# A nanobody against a bacterial DUF3368 domain

A glutamate on one of the target's helices offers two things to a binding partner: a carboxylate that accepts hydrogen bonds and a short carbon stem to lean against. It belongs to a bacterial DUF3368 domain-containing protein, and the binder facing it is a 115-residue nanobody. All structures and changes in binding described here come from computation, and none has been checked by experiment.

Target sequence: MNQVVVADAGPLIALARIDRLSLLASLYESVQVPETVLVELCVDSGRPGARVLSAALARGVIQPQALAPGAEAELARLCLSLDAGEASAILLAEQTDCRFLLIDERRGRDVARRRGLPVVGLAGVLLAAKRSGLLESVGPLLADLSHQGYRLADALVAEVLRLAGEADRSS

Starting nanobody: QVQLQESGGGLVQAGGSLRLSCAVSGITVSDAISYWYRQAPGKQRELVAIILTSGRTLYADSAKGRFTISRDNTKNTVYLQMDNLKPEDTAVYYCNANVRNSQYWGQGTQVTVSS

In silico complex, binder last:
């Protein structure tokens, strides 16, 4: 099975903020981003995010990829309803035969699913990390993401906690 | 067939400058994301600089302010201008071009910076 993941910017920034970007390198062969997403990650240059990006690129955790030539019209169509980063990530995922597209924004996820892409959110990556023995628990990380303002649907959080065997966590 | 050929390396005194060239054939460099990497003896390969298809550039912390990646589309060539060189910049420098998940590497060019 292909272990290539294509990622949108939001989940990568979130993982960087909780100091868990290395989970992607441990779980997956390659994490690819379109150029638009890479530029979005660098928009915060001069901040901790820029240093996290530089380290991830140097270690090969994040691998930029160009969209195939001729994608411009379809990109423009997707951008009528999606951010350029999300639209680019969907197109790259279709071109890459990826294991899944890592994306959390609701409209982007819906569009990706309608186009037949396998979609996983950040919480799903955390669950996979626990199941692989890389994390003892998912709950504290989900709480940290929430405290830092990363919005995940309550139903999604509840389901991931249930699947992780952490549904009875204290609040 | 795709070929990348680095040149411009050599021995230089600390504080000096070199310009590396990566001549590309078989693909159009403006369609590629192009990279410079380096590898010193006994160390892992590390990223130095990236130039995107748009022409936007990104740099590793070790290169910022001293190195400049650029591209000449008419010569189908990628460059790395290296200024204010330090002994820790001593390494074999490699260019890489990525087109549609295909990566192509040059053979490398040695840069040696003496004190």
């Amino acid at each position: 099975m292909n272990q290539v993941v294509v990622a949108d910017a939001g989940p990568l920034i979130a993982l960087a903020r909780i100091d868990r970007l290395s989970l992607l390198a441990s779980l997956y062969e390659s994490v690819q981003v379109p150029e638009t997403v890479l530029v979005e990650l660098c928009v915060d240059s001069g901040r901790p995010g820029a240093r996290v990006l530089s380290a991830a690129l140097a270690r090969g955790v994040i691998q930029p990829q160009a969209l195939a030539p001729g994608a411009e019209a379809e990109l423009a169509r997707l951008c009528l309803s999606l951010d350029a980063g999300e639209a680019s990530a969907i197109l790259l995922a279709e071109q890459t035969d990826c294991r899944f597209l890592l994306i959390d924004e609701r409209r982007g996820r819906d569009v990706a699913r309608r186009r037949g892409l396998p979609v996983v959110g950040l919480a799903g990556v955390l669950l996979a990390a626990k199941r692989s023995g890389l994390l003892e628990s998912v709950g504290p990380l989900l709480a940290d993401l929430s405290h830092q303002g990363y919005r995940l649907a309550d139903a999604l959080v509840a389901e991931v906690l249930r699947l992780a065997g952490e549904a009875d966590r204290s609040s | 067939q795709v070929q990348l050929q680095e040149s411009g390396g050599g021995l230089v005194q600390a504080g000096g400058s070199l310009r590396l060239s990566c001549a590309v054939s078989g693909i159009t460099v403006s369609d590629a994301i192009s990279y410079w990497y380096r590898q010193a003896p006994g160390k892992q390969r590390e990223l130095v600089a990236i130039i995107l298809t748009s022409g936007r550039t990104l740099y590793a912390d070790s290169a910022k302010g001293r190195f400049t990646i650029s591209r000449d589309n008419t010569k189908n060539t990628v460059y790395l201008q290296m200024d204010n060189l330090k002994p820790e910049d001593t390494a074999v420098y490699y260019c890489n071009a990525n087109v549609r998940n295909s990566q192509y590497w040059g053979q490398g060019t040695q840069v040696t910076v003496s004190s």

Residues are numbered sequentially along each chain, without an antibody numbering scheme. In the starting model, the glutamate, E35, is surrounded by the binder's I33, L52 and T53. Other binder residues reach the target's helical L38, V39, L57 and A58, and its strand residues Q32, P64 and Q65. Each mutant is built on the best design so far and compared with it.

## L52->W

The binder's L52, in CDR2, rests against the target's E35 and L38. Owing to L52->W, the complex is predicted to weaken greatly. No reliable binding arrangement emerges, so the new contacts are unknown. The indole ring may be too large for a spot so close to the helix. Leucine stays.

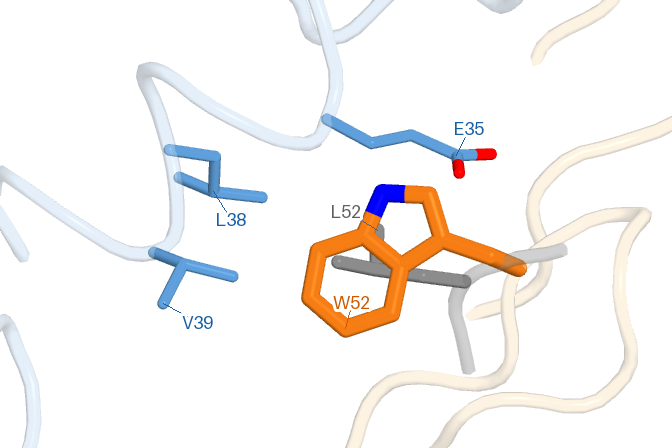
L52->W near the target's E35, L38 and V39, with the old side chain in gray, the new one in orange and target residues in blue. These views use one predicted model apiece and draw its polar contacts as dashes; a bond that most other predictions lack is treated as absent in the text.

## R100->F

R100, in the binder's CDR3, lies against the target's P69. Once R100->F is adopted, the binder is predicted to hold the target more tightly. The phenyl ring settles on the target's L67, A68 and Q95, although the binder's L52 loses touch with L38 and its N101 gives up a hydrogen bond to Q65. This patch between loop and helix probably suits a flat, nonpolar ring better than a flexible, charged chain. F100 is carried forward.

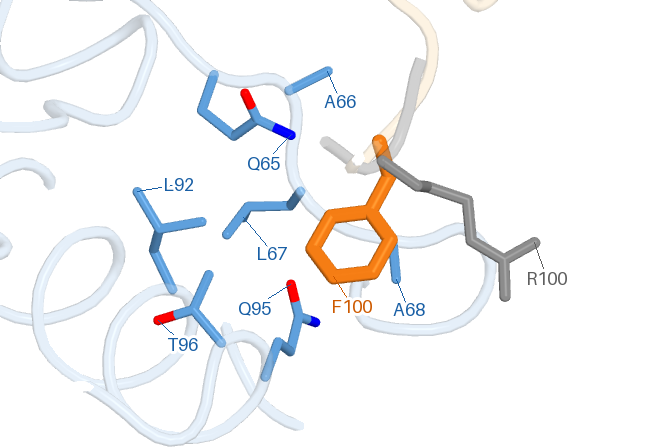
R100->F beside the target's Q65, A66, L67, A68, L92, Q95 and T96.

## N98->Y

The binder's N98, also in CDR3, now only grazes the target's P64, Q65 and A66. The predicted effect of N98->Y on binding is strongly negative. Tyrosine meets the target's Q63 and P64, and the whole nanobody shifts. The likely reading is that the ring cannot fit beside the strand without displacing the binder. Asparagine is retained.

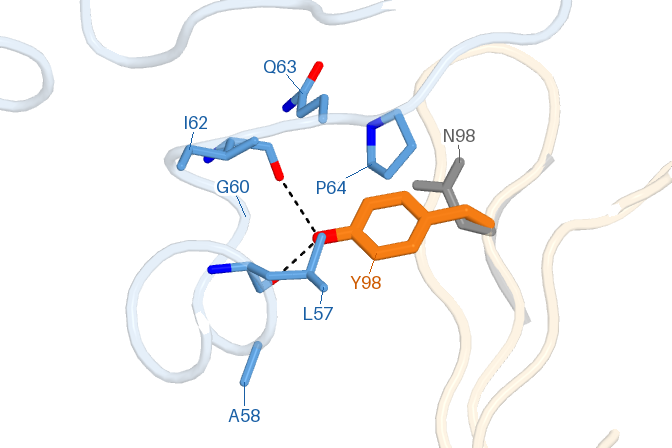
N98->Y, with the old binder overlaid on the new pose, near the target's L57, A58, G60, I62, Q63 and P64.

## F100->S

The binder's F100 covers the target's L67, A68 and Q95. The modelled interaction of the F100->S mutant loses strength against the best design so far. Serine merely brushes A68 and P69 of the target. This suggests that the earlier gain owes something to the ring's surface, beyond removal of the arginine's charge. F100 remains.

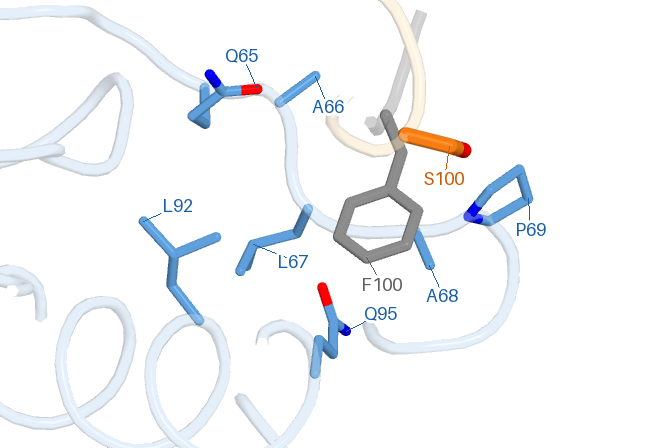
F100->S beside the target's Q65, A66, L67, A68, P69, L92 and Q95.

## Y35->M

The binder's Y35, in CDR1, begins with a hydrogen bond to the backbone of the target's P64 but by now scarcely touches that residue. Owing to Y35->M, the complex is predicted to strengthen. Methionine packs against P64, perhaps because its flexible chain adapts to the proline ring in this pose.

Neighbouring contacts also rearrange. The binder's Y37 gains the target's L57 and A58, and its I50 moves from L57 to L38. Its L47 loses A58, and its L58 loses L38. The benefit may therefore be spread across the interface. M35 is carried forward.

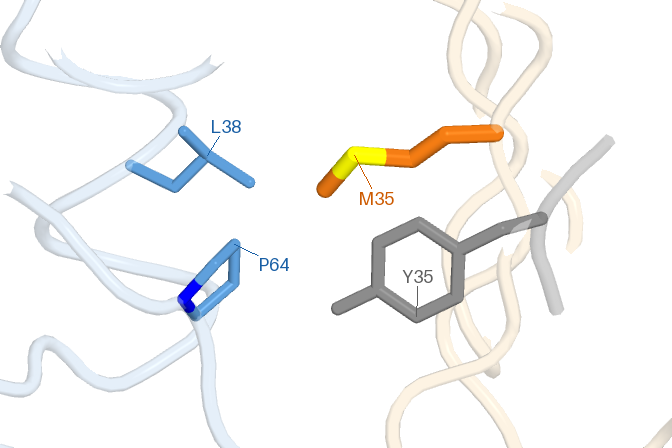
Y35->M near the target's L38 and P64.

## T53->M + S54->G + R56->N

In the binder's CDR2, T53 packs against the target's E35 and hydrogen bonds to it through both backbone and side chain. S54 skims E35, and R56 leans on the target's V39. With T53->M + S54->G + R56->N in place, the binder is expected to bind far more loosely.

M53 keeps the backbone bond and touches E35 and A66, but has no hydroxyl for the second bond. G54 remains peripheral and N56 finds no stable partner. The binder's Y37 and F100 also lose contact with the target's L57 and L92, respectively. The missing hydroxyl is a plausible cause, but the three replacements cannot be separated. None is kept.

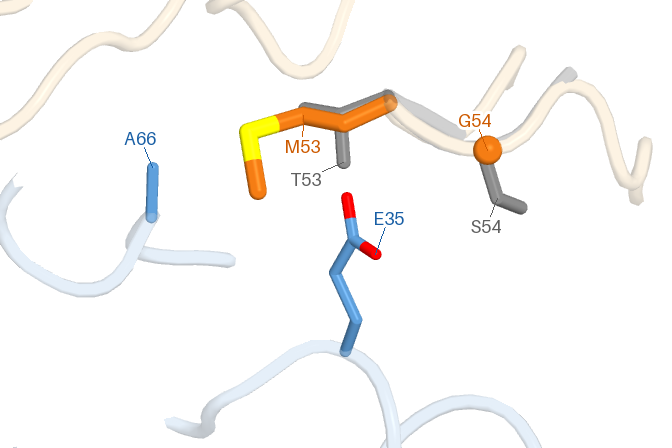
T53->M + S54->G near the target's E35 and A66.

## R56->I

The binder's R56 lies on the target's V39. The computed effect of R56->I on binding is strongly negative. Isoleucine still packs against V39, but the binder's L58 moves from the target's D44 to C42, and its framework K64 loses a hydrogen bond to the D44 backbone. The binder's Y37 also leaves L57, while N98 gains a bond to the backbone of the target's P64. The cost seems to lie in these wider rearrangements, particularly around D44. R56 stays.

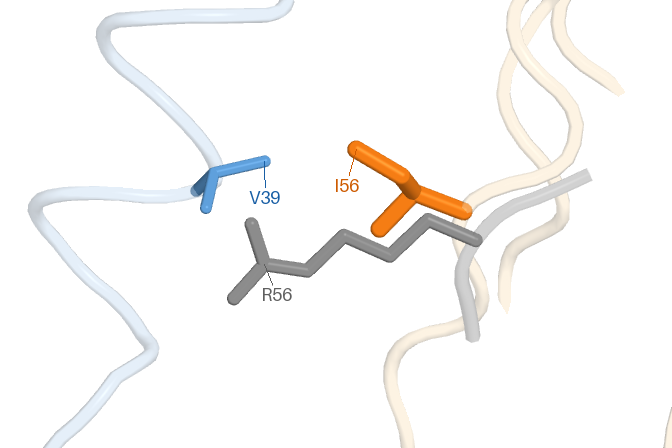
R56->I beside the target's V39.

## S54->I

The binder's S54 makes only glancing contact with the target's E35. The interaction made by the S54->I mutant is predicted to be weaker than that of the best design so far. Isoleucine makes the same marginal contact, so the contacts do not explain the decline. A nonpolar group left in water is one possibility. Serine is retained.

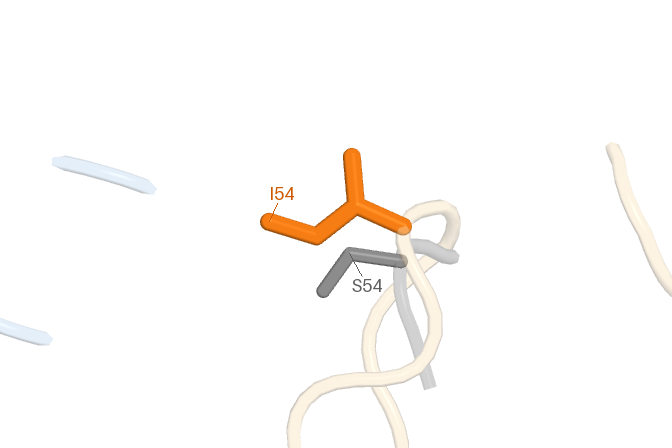
S54->I, with no target residue close enough to be drawn.

## M35->Y + R56->I + L58->Y

The binder's M35 packs on the target's P64, while R56 and L58 in CDR2 touch the target's V39 and D44, respectively. Owing to M35->Y + R56->I + L58->Y, the complex is predicted to strengthen.

Y58 spans the target's L38, V43 and L57, whereas Y35 and I56 only graze P64 and V39. The binder's L47, I50 and L52 regain their original partners A58, L57 and L38, as the Y37 contacts and the I50 contact with L38 disappear. A ring bridging three aliphatic side chains is an attractive explanation, though this mutant does not isolate it. Two of these replacements run against earlier results, so their effects evidently depend on their neighbours. All three are carried forward.

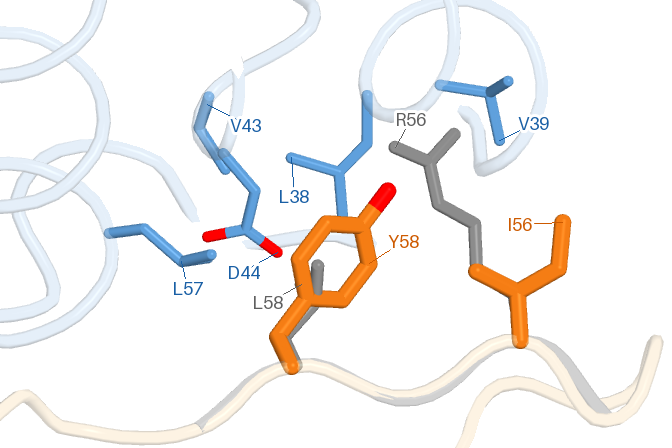
L58->Y + R56->I, with the old binder overlaid on the new pose, near the target's L38, V39, V43, D44 and L57.

## S54->E

The binder's S54 still sits at the fringe of the target's E35. Once S54->E is adopted, predicted binding is about the same as before. The new glutamate hardly touches E35 and can probably point into water, away from the like charge. That would fit an exposed position that accepts polar groups more readily than isoleucine. With no clear gain, S54 stays.

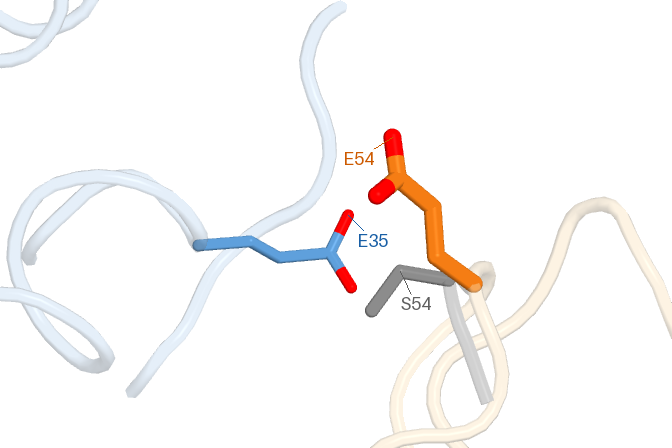
S54->E near the target's E35.

## Y58->M

The binder's Y58 bridges the target's L38, V43 and L57. The predicted effect of Y58->M on binding is negative. Methionine reaches L38 and V39 but leaves V43 and L57, and the binder's I33 picks up the target's A66. Hydrophobicity alone appears insufficient here, and the breadth of the ring probably matters. Y58 remains.

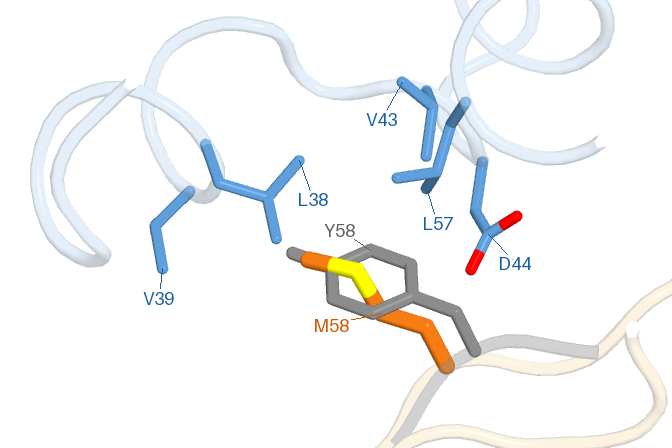
Y58->M among the target's L38, V39, V43, D44 and L57.

## N98->S

The binder's N98 lightly touches the target's P64 and Q65. In the model, the N98->S mutant roughly matches the strength of the best design so far. Serine just brushes Q65. Taken with the tyrosine result, this suggests a position that contributes little but has no room for bulk. N98 is kept.

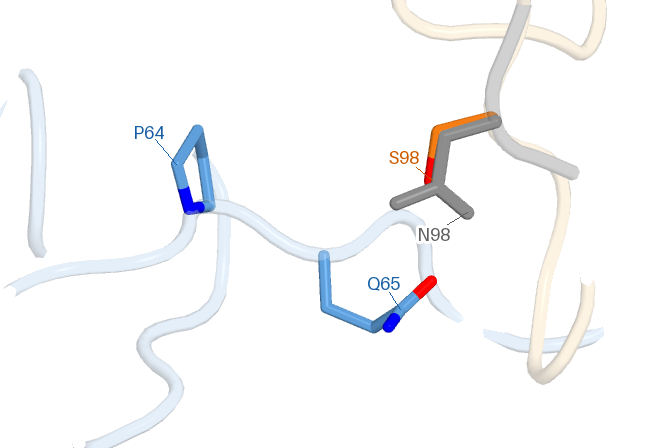
N98->S beside the target's P64 and Q65.

## I50->K + F100->Y + N101->S

The binder's I50, in CDR2, packs against the target's L57. F100 rests on the target's A68 and Q95, and N101 skirts Q32, Q65 and T96. Owing to I50->K + F100->Y + N101->S, the complex is expected to weaken sharply. The model yields no trustworthy pose. Placing a lysine charge against L57 is the most obvious chemical penalty, but either CDR3 replacement could contribute. All three are discarded.

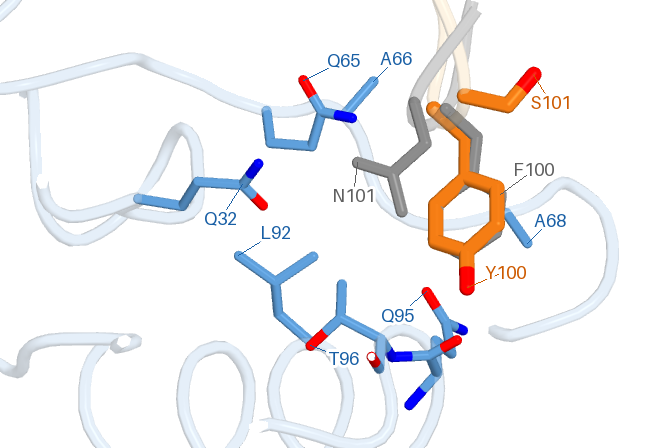
F100->Y + N101->S near the target's Q32, Q65, A66, A68, L92, Q95 and T96.

## L52->F + T53->Y + Y58->K

The binder's L52 packs on the target's E35 and L38, T53 hydrogen bonds to E35, and Y58 covers L38, V43 and L57. Once L52->F + T53->Y + Y58->K is adopted, the binder is predicted to bind much more loosely. Its placement is too uncertain to assign contacts. Two rings may crowd E35 while lysine suits the nonpolar patch poorly, but no single replacement can be blamed. None is retained.

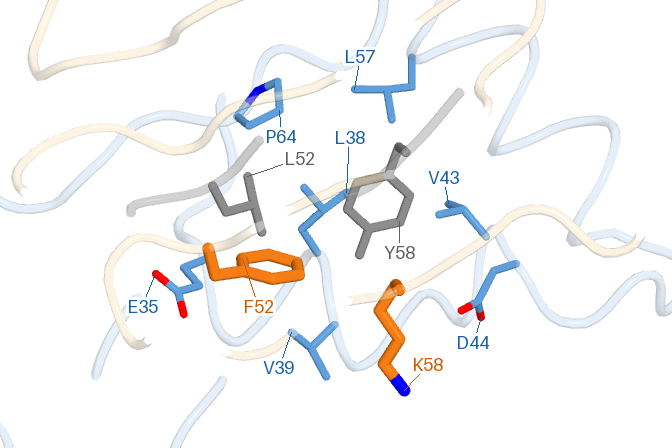
L52->F + Y58->K near the target's E35, L38, V39, V43, D44, L57 and P64.

## Y35->M + L52->I + Y58->L

The binder's Y35 grazes the target's P64, L52 touches E35 and L38, and Y58 spans L38, V43 and L57. The computed effect of Y35->M + L52->I + Y58->L on binding is strongly negative.

This time M35 scarcely reaches P64. I52 keeps only E35, and L58 touches L38 and C42. The binder's I50 loses the target's L57, and its K64 loses a salt bridge to D44. New contacts from the binder's I33 and N98 around the target's Q65 and A66 do not compensate. Poorer coverage of the aliphatic patch is a likely cause, though the individual shares are unknown. The replacements are dropped.

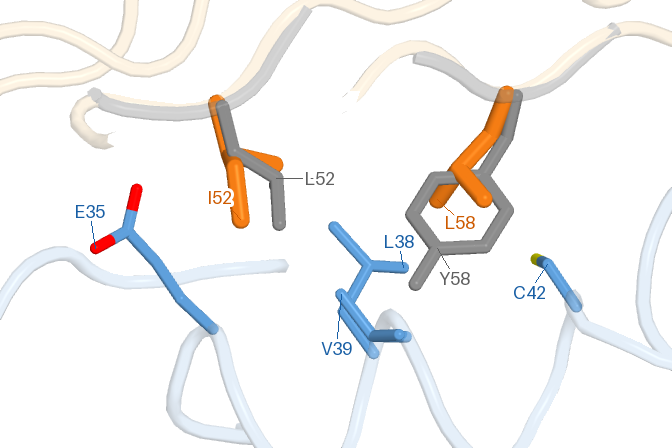
Y58->L + L52->I, with the old binder overlaid on the new pose, near the target's E35, L38, V39 and C42.

## The resulting design

The best design overall differs from the start by R56->I + L58->Y + R100->F. Its predicted binding is far better than that of the starting nanobody, and its interface is modelled with confidence.

Final nanobody: QVQLQESGGGLVQAGGSLRLSCAVSGITVSDAISYWYRQAPGKQRELVAIILTSGITYYADSAKGRFTISRDNTKNTVYLQMDNLKPEDTAVYYCNANVFNSQYWGQGTQVTVSS

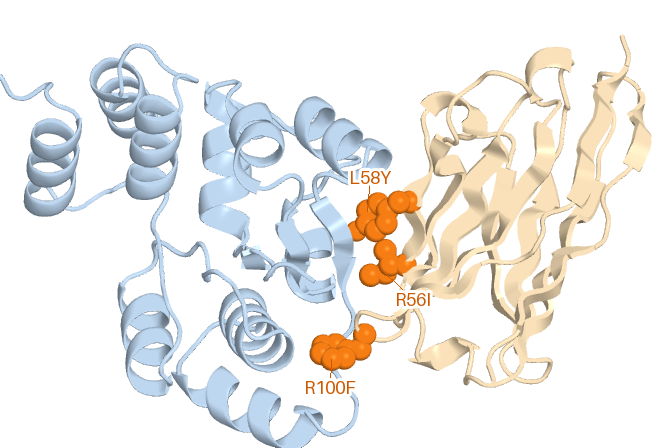
The whole final complex, with the target in pale blue, the binder in pale orange and the side chains that differ from the start as orange spheres.

## What this target wants from a binder

The predictions favor two aromatic rings on the binder: tyrosine at 58 across the target's L38, V43 and L57, and phenylalanine at 100 against A68 and Q95. Around the target's E35, the favored designs keep leucine at binder position 52 and threonine at 53, with its backbone and side-chain hydrogen bonds. The binder's aliphatic I33, L47 and I50 pack against the target's P64, A58 and L57, respectively, and its K64 pairs with D44.

Binder positions 54 and 98 make little contact and are best left polar, with 98 also small. The choices at 35 and 56 depend on their surroundings, and I56 is favored only in the company of Y35 and Y58. The predictions argue against tryptophan at 52, a bulky ring at 98, isoleucine at 54 and smaller side chains in place of either aromatic ring. Less certainly, since the evidence comes from combined replacements, they also discourage lysine against the aliphatic patch and the loss of T53.